Redesigning a nanobody against ribosomal protein S15

The target was the archaeal 30S ribosomal protein S15: MARWKTGKRPSKGRRPPAQPQKRIKKLNESRQVHFKYDLSRILSETDLEEGQKNSLTASLLVISTRRGIAEAKEYLKGKVEDGVIDESLYDKITSLLDRYSKWR

The starting binder was a nanobody, numbered sequentially along its chain: QVQLQESGGGLVQAGGSLRLSCAASGRLSSNYDMAWFRQTPGKEREFVAAISSSGGSTLYADSVKGRLTISRGNAKNTVSLQMNVLKPDDTAVYYCAALDFSSGHIKVYWGQGTQVTVSS

In silico complex, binder last:
């Protein structure tokens, strides 16, 4: 992006405008099909009911794209503490989230 | 603790319209999203649309852009899905979800679903 304002900042008076650069790791939407496929394979190895697999997958996708990977991992931590998934599954899914993420 | 109830499903002819509603009872934080998903038997639950609690931020699946519109309802903790130009491929059970991003662990609450059937 070319900057058209080349004047120096005034020496007194106004605060410069904030230009926040938010860098949040989110699921890479161009790779969502592969993420879903790999996640489905991981979940097929578990005792989870089909409805639980579906809701977990849906929740991970929407959290990862609406907010970010950190929030998806916090969701998964809650599932470990509630006894819904074990730590081994948590590790596999968080590795998968990292593999398919990108900075925004 | 949070319960979701969908309504507005039914049978409609292709090209027709339906409006789904979902109301959340119970306590949601000020930091939550509501979303719609859909599912046909034997397939994964598919994301449709999501909206922030304020209504200022939306997200749509590419497959529904321009035909389906998510909006906040007039009542507290409600969301609507306006479905236009419906196709047989839109036939599914539609699920409402609430994603509560309060401090601590993120919670996701699911409704029981409402059937939408689009006949040719």
């Amino acid at each position: 992006m070319a900057r058209w304002k080349t004047g120096k900042r005034p020496s007194k008076g106004r605060r410069p405008p904030a230009q926040p650069q938010k860098r949040i790791k989110k699921l890479n939407e161009s790779r969502q099909v592969h993420f879903k496929y790999d996640l489905s394979r991981i979940l097929s190895e578990t005792d989870l009911e089909e409805g639980q697999k579906n809701s977990l997958t849906a929740s991970l996708l929407v959290i990862s794209t609406r907010r970010g990977i950190a929030e998806a991992k916090e969701y998964l931590k809650g599932k470990v503490e509630d006894g819904v998934i074990d730590e081994s599954l948590y590790d596999k899914i968080t590795s998968l989230l990292d593999r398919y993420s990108k900075w925004r | 603790q949070v319960q979701l109830q969908e309504s507005g499903g039914g049978l409609v002819q292709a090209g027709g319209s339906l409006r789904l509603s979902c109301a959340a009872s119970g306590r949601l934080s000020s930091n939550y999203d509501m979303a719609w998903f859909r599912q046909t038997p034997g397939k994964e639950r598919e994301f449709v649309a999501a909206i922030s609690s304020s209504g200022g931020s939306t997200l749509y699946a590419d497959s529904v852009k321009g035909r389906l519109t998510i909006s906040r309802g007039n009542a507290k903790n409600t969301v609507s899905l306006q479905m236009n130009v419906l196709k047989p491929d839109d036939t599914a059970v539609y699920y409402c979800a609430a994603l509560d991003f309060s401090s601590g662990h993120i919670k996701v609450y699911w409704g029981q679903g409402t059937q939408v059937t689009v006949s040719s």

All structures and effects on binding were computed, not measured.

The binder was first altered by changing I to V at position 106, in CDR3. Its predicted grip on the target was thereby greatly tightened. Valine lay against target E71, E74 and Y75, as isoleucine had. Binder D33 gained packing against target R66, while binder H105 lost contacts. The smaller side chain may have fitted more easily, although the contacts did not explain so large a gain. This variant became the current lead.

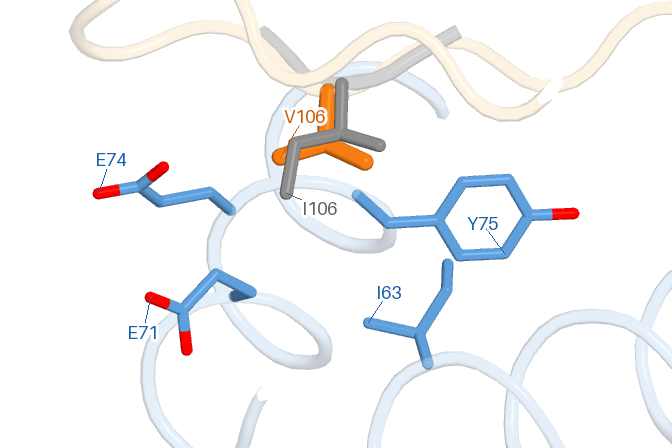
I to V at position 106 near target E71, E74 and Y75, with the old side chain gray, the new one orange and target residues blue. Dashes in these pictures mark polar contacts in a single prediction; the text counts only contacts that most of the models share.

When N to D at position 31, in CDR1, was modeled, the complex was essentially unaffected. A hydrogen bond to target R67 became a salt bridge, but binder D33 no longer packed against target R66. The change was not kept.

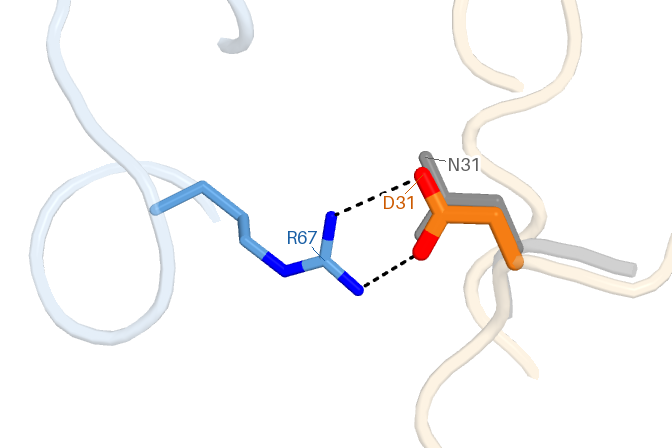
N to D at position 31, beside target R67.

For the variant with D to E at position 33, S to P at 103 and K to R at 107, predicted affinity improved. Binder E33 retained the salt bridges to target R66 and R67, and P103 grazed target E74. Binder R107 kept the bridge to target D82 and also reached E81 and G78, as suits a long side chain with a broad charged tip. Binder G104 and W110 gained hydrogen bonds to target E74 and S59, respectively. No single change could be credited, and all three entered the current lead.

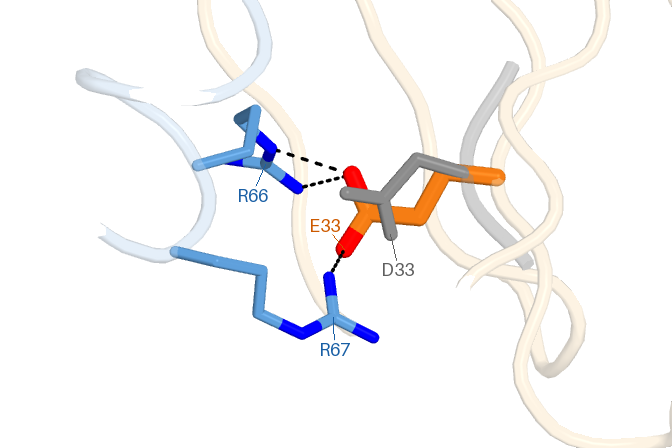
D to E at position 33, beside target R66 and R67.

The binder was next given I to Q at position 51, T to W at 58 and F to A at 101. Its modeled grip was greatly loosened. In CDR2, position 51 still only skirted target R66, while W58 met target K5. In CDR3, F101 had covered target I63, R67 and E71, but alanine reached only R67. Losing the ring was a plausible cause, though it was not tested alone here.

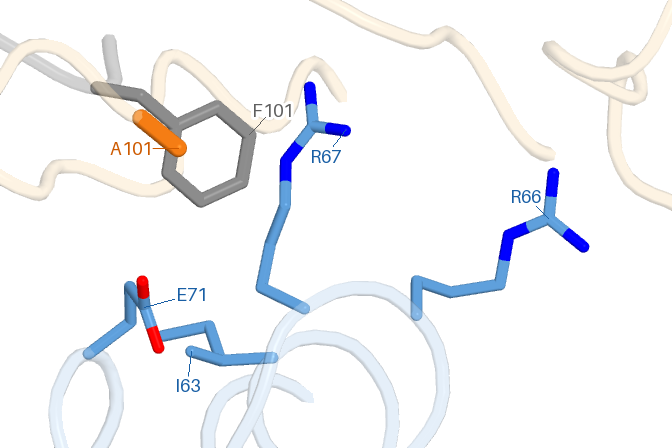
F to A at position 101, with target I63, R67 and E71.

When V to L at position 108 was modeled, the complex was strongly destabilized. Valine had nestled against target S59, I63 and Y75. Leucine lost Y75, and the hydrogen bond from binder W110 to target S59 disappeared, as did salt bridges to target K36 and E81. Both side chains are hydrophobic, so the site appeared sensitive to size and shape.

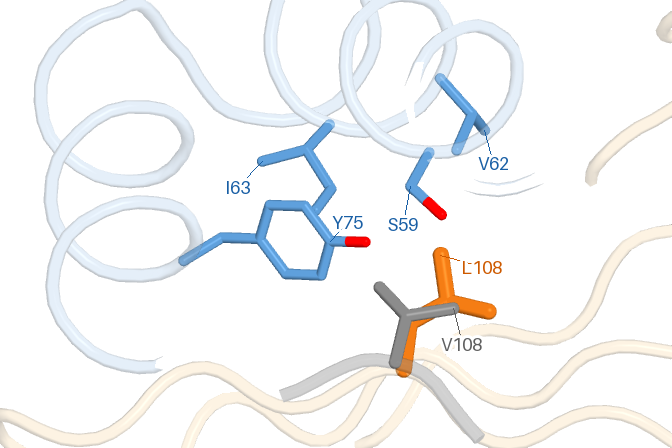
V to L at position 108, among target S59, I63 and Y75.

With F to K at position 101, predicted affinity declined sharply. Lysine formed a salt bridge to target E71 but gave up the ring's packing against I63 and R67. Binder CDR2 also lost contacts with target R66. The new charge pair apparently could not replace a broad nonpolar surface, and nearby R67 may have repelled the lysine.

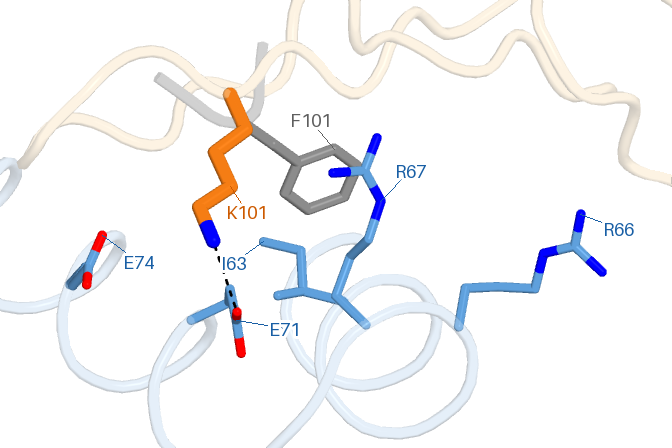
F to K at position 101, near target I63, R67 and E71.

Two starting residues were restored, by E to D at position 33 and V to I at 106. The predicted grip was thereby loosened. The shorter aspartate kept its salt bridges but no longer packed against target R66, while isoleucine touched the same residues as valine. The outcome agreed with the earlier preference for valine, although either change could have contributed.

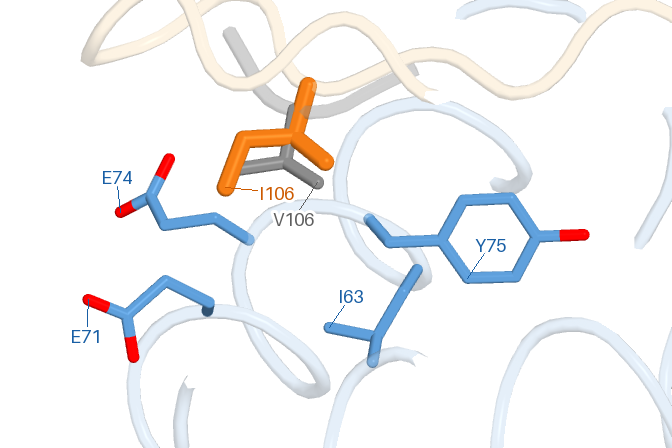
V to I at position 106, beside target E71, E74 and Y75.

When T to Q at position 58, L to G at 59 and F to M at 101 were modeled together, the complex was destabilized. Binder Q58 made no lasting contact, and G59 lacked the side chain that had rested on target T65 and R66. Methionine preserved packing against target I63 and R67 but missed E71. The loss probably reflected thinner coverage of both patches.

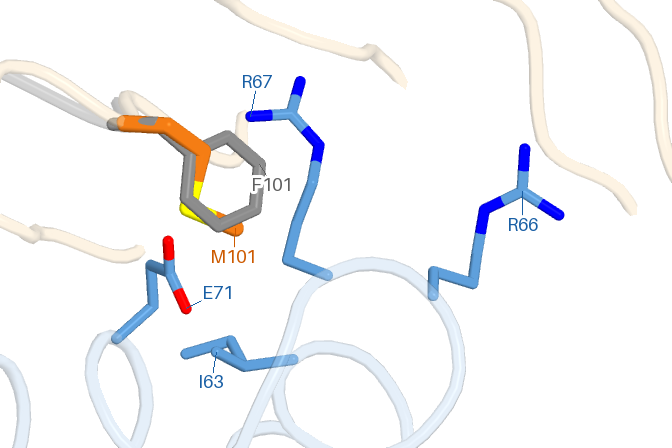
F to M at position 101, with target I63, R67 and E71.

For the variant with V to P at position 106 and R to T at 107, predicted affinity declined. Proline kept valine's neighbors, but the short, neutral threonine lost the salt bridges to target E81 and D82. That loss offered the simplest explanation, though proline may also have strained the loop.

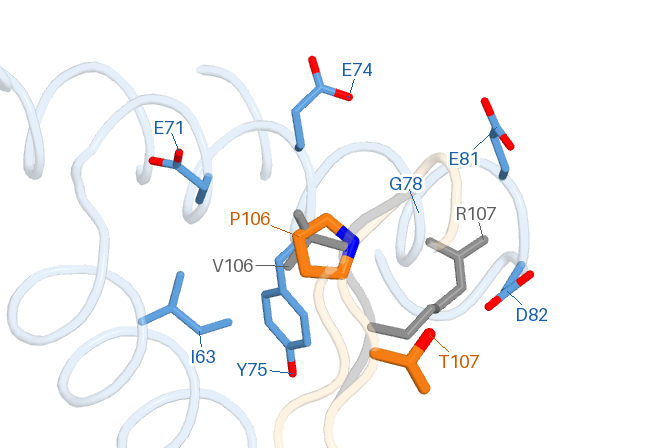
V to P at position 106 and R to T at 107, with target E74, Y75, E81 and D82.

The binder was altered by S to T at position 102, R to S at 107 and V to I at 108. Its computed grip weakened. Position 102 remained at the edge of target E74, while S107 lost the bridges to target E81 and D82. Isoleucine at 108, like leucine, failed to pack against target Y75, again suggesting that valine fitted better.

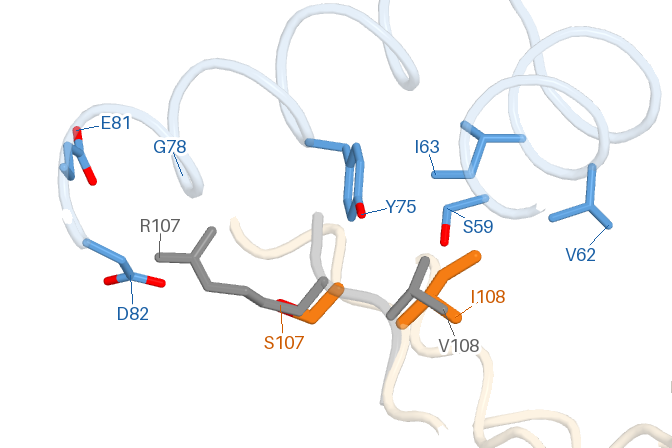
V to I at position 108 and R to S at 107, with target I63, Y75, E81 and D82.

When P to G at position 103 and R to P at 107 were modeled, the complex was severely destabilized. No reliable binding arrangement emerged, so new contacts could not be assigned. Proline could not supply arginine's charge to target E81 and D82, and both changes may have disturbed the CDR3 backbone.

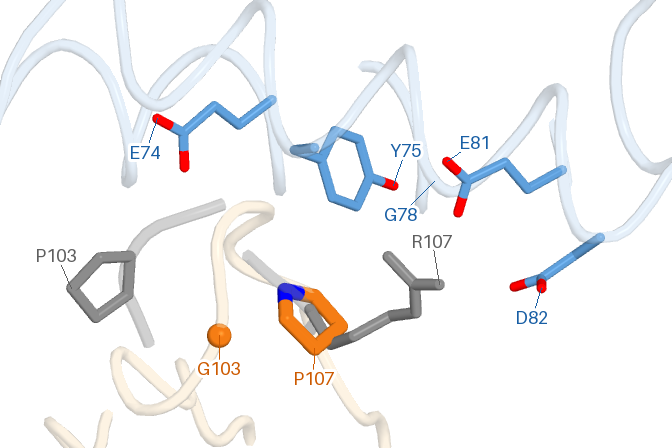
R to P at position 107 and P to G at 103, overlaid on the earlier pose near target E74, E81 and D82.

With S to K at position 52 and G to A at 104, predicted affinity fell steeply. The binder's placement became uncertain. Binder S52 had bordered target R66, where lysine would bring like charges together. Binder G104 had bonded to target E74 through its backbone, perhaps in a conformation that alanine disfavors.

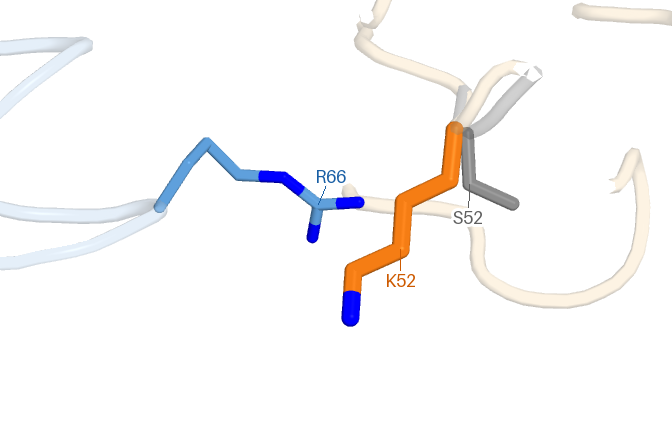
S to K at position 52, overlaid on the earlier pose beside target R66.

The binder then received N to Q at position 31, S to Q at 57 and F to E at 101. Its predicted grip was greatly loosened, and its position on the target was left in doubt. Binder N31 and S57 had hydrogen-bonded to target R67 and R66, respectively, and longer side chains may have fitted poorly. Glutamate at 101 would also put a negative charge near target I63 and E71.

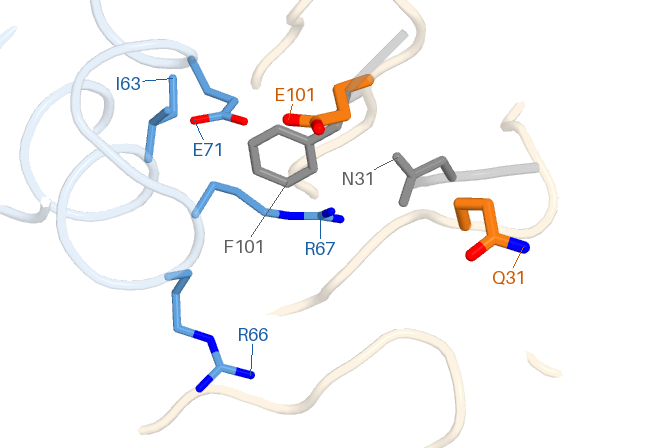
F to E at position 101 and N to Q at 31, with target I63, R67 and E71.

When F to L at position 101 and V to G at 106 were modeled, the complex was destabilized. The binder shifted, with L101 lying against target S59, I63 and R67, and the G106 backbone bonding to target K79. Binder E33 lost its bridge to target R67. Both old side chains had rested on target E71, so shrinking them may have removed an anchor.

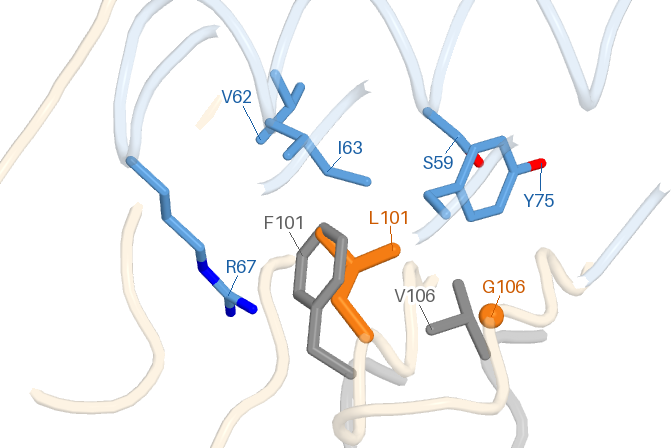
F to L at position 101 and V to G at 106, with the old binder overlaid on the new pose near target S59, I63, R67 and Y75.

For the variant with S to M at position 57, predicted affinity declined. Serine had hydrogen-bonded to target R66 through both side chain and backbone, whereas methionine made no stable contact. Binder A50 also lost its packing against that arginine. A small polar residue seemed to suit this site.

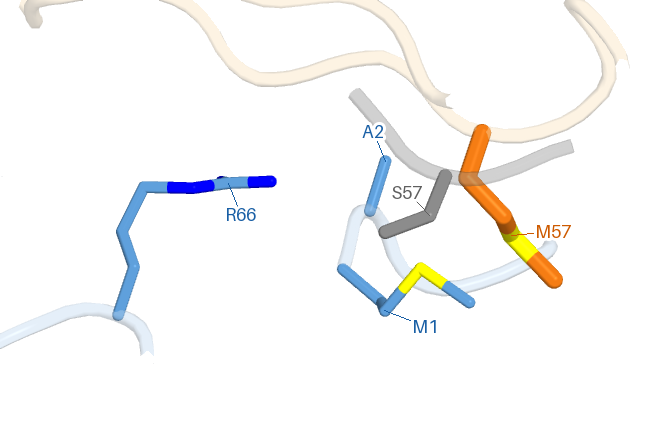
S to M at position 57, with target M1, A2 and R66.

The binder was altered by L to D at position 99, in CDR3. Its modeled grip was drastically loosened, and no dependable arrangement was found. Leucine had packed against target V62, so aspartate probably paid a heavy price for shedding water beside a nonpolar surface.

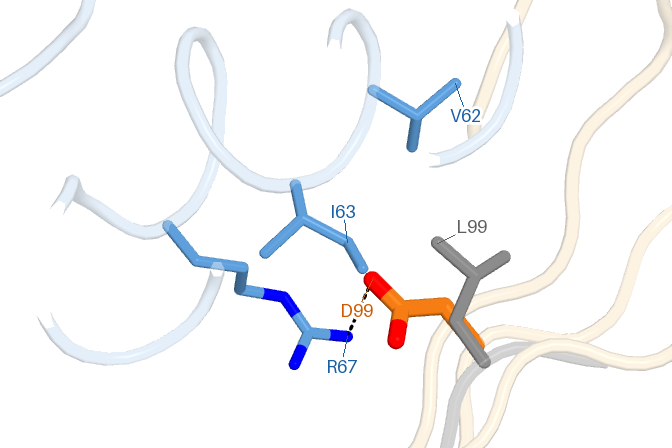
L to D at position 99, near target V62, I63 and R67.

When E to A at position 33, L to E at 59 and P to N at 103 were modeled, the complex was strongly destabilized. The binder could not be placed with confidence. Alanine removed the charge that had paired with target R66 and R67, and glutamate replaced a leucine packed against target T65 and R66. Either could have mattered, as could freeing the backbone at 103.

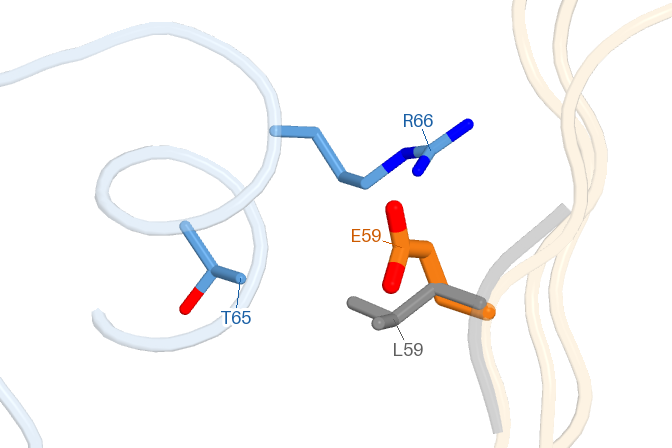
L to E at position 59, overlaid on the earlier pose beside target T65 and R66.

For the variant with N to D at position 31 and S to E at 53, predicted affinity improved. Binder D31 again formed a salt bridge to target R67. Binder E53, like the serine before it, made no persistent contact, and R107 lost its bridge to target E81. Added negative charge may have complemented the target's arginines, but D31 alone had been neutral in an earlier lead, so the source of the gain remained unclear. Both changes were kept.

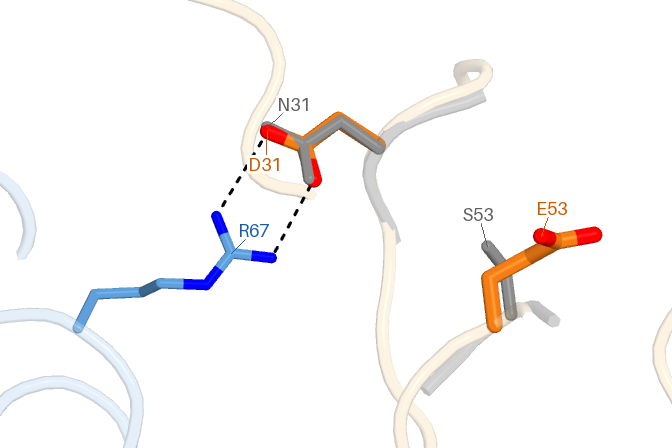
N to D at position 31 and S to E at 53, with target R67.

This variant was the best overall, with much stronger predicted binding than the starting nanobody. It carried the new residues D31, E33, E53, P103, V106 and R107.

Its sequence was: QVQLQESGGGLVQAGGSLRLSCAASGRLSSDYEMAWFRQTPGKEREFVAAISESGGSTLYADSVKGRLTISRGNAKNTVSLQMNVLKPDDTAVYYCAALDFSPGHVRVYWGQGTQVTVSS

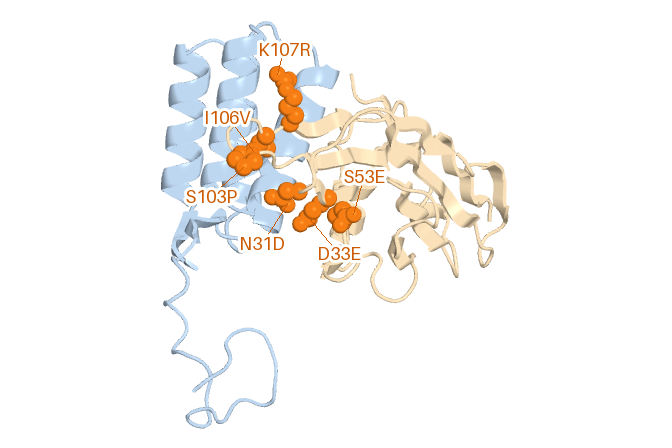
The final complex, with the target pale blue, the binder pale orange and the changed side chains as orange spheres.

The predictions favored a binder that covered the nonpolar face of the target's helices and matched the charges around it. Target A58, V62 and I63 called for hydrophobic partners, supplied by framework F37, F47 and W110 and by L99 and F101 in CDR3. Every variant that replaced F101 fared worse. Near target Y75, compact valines were preferred at binder positions 106 and 108. Target R66 and R67 were best served by acidic residues at binder positions 31 and 33, a small hydrogen-bonding serine at 57 and leucine packing at 59. On the other side, the favored designs paired binder R107 with target D82 and kept G104 beside target E74. The predictions argued against charge at binder positions 99 and 101, extra bulk at 57, 106 and 108, and loss of the positive charge at 107.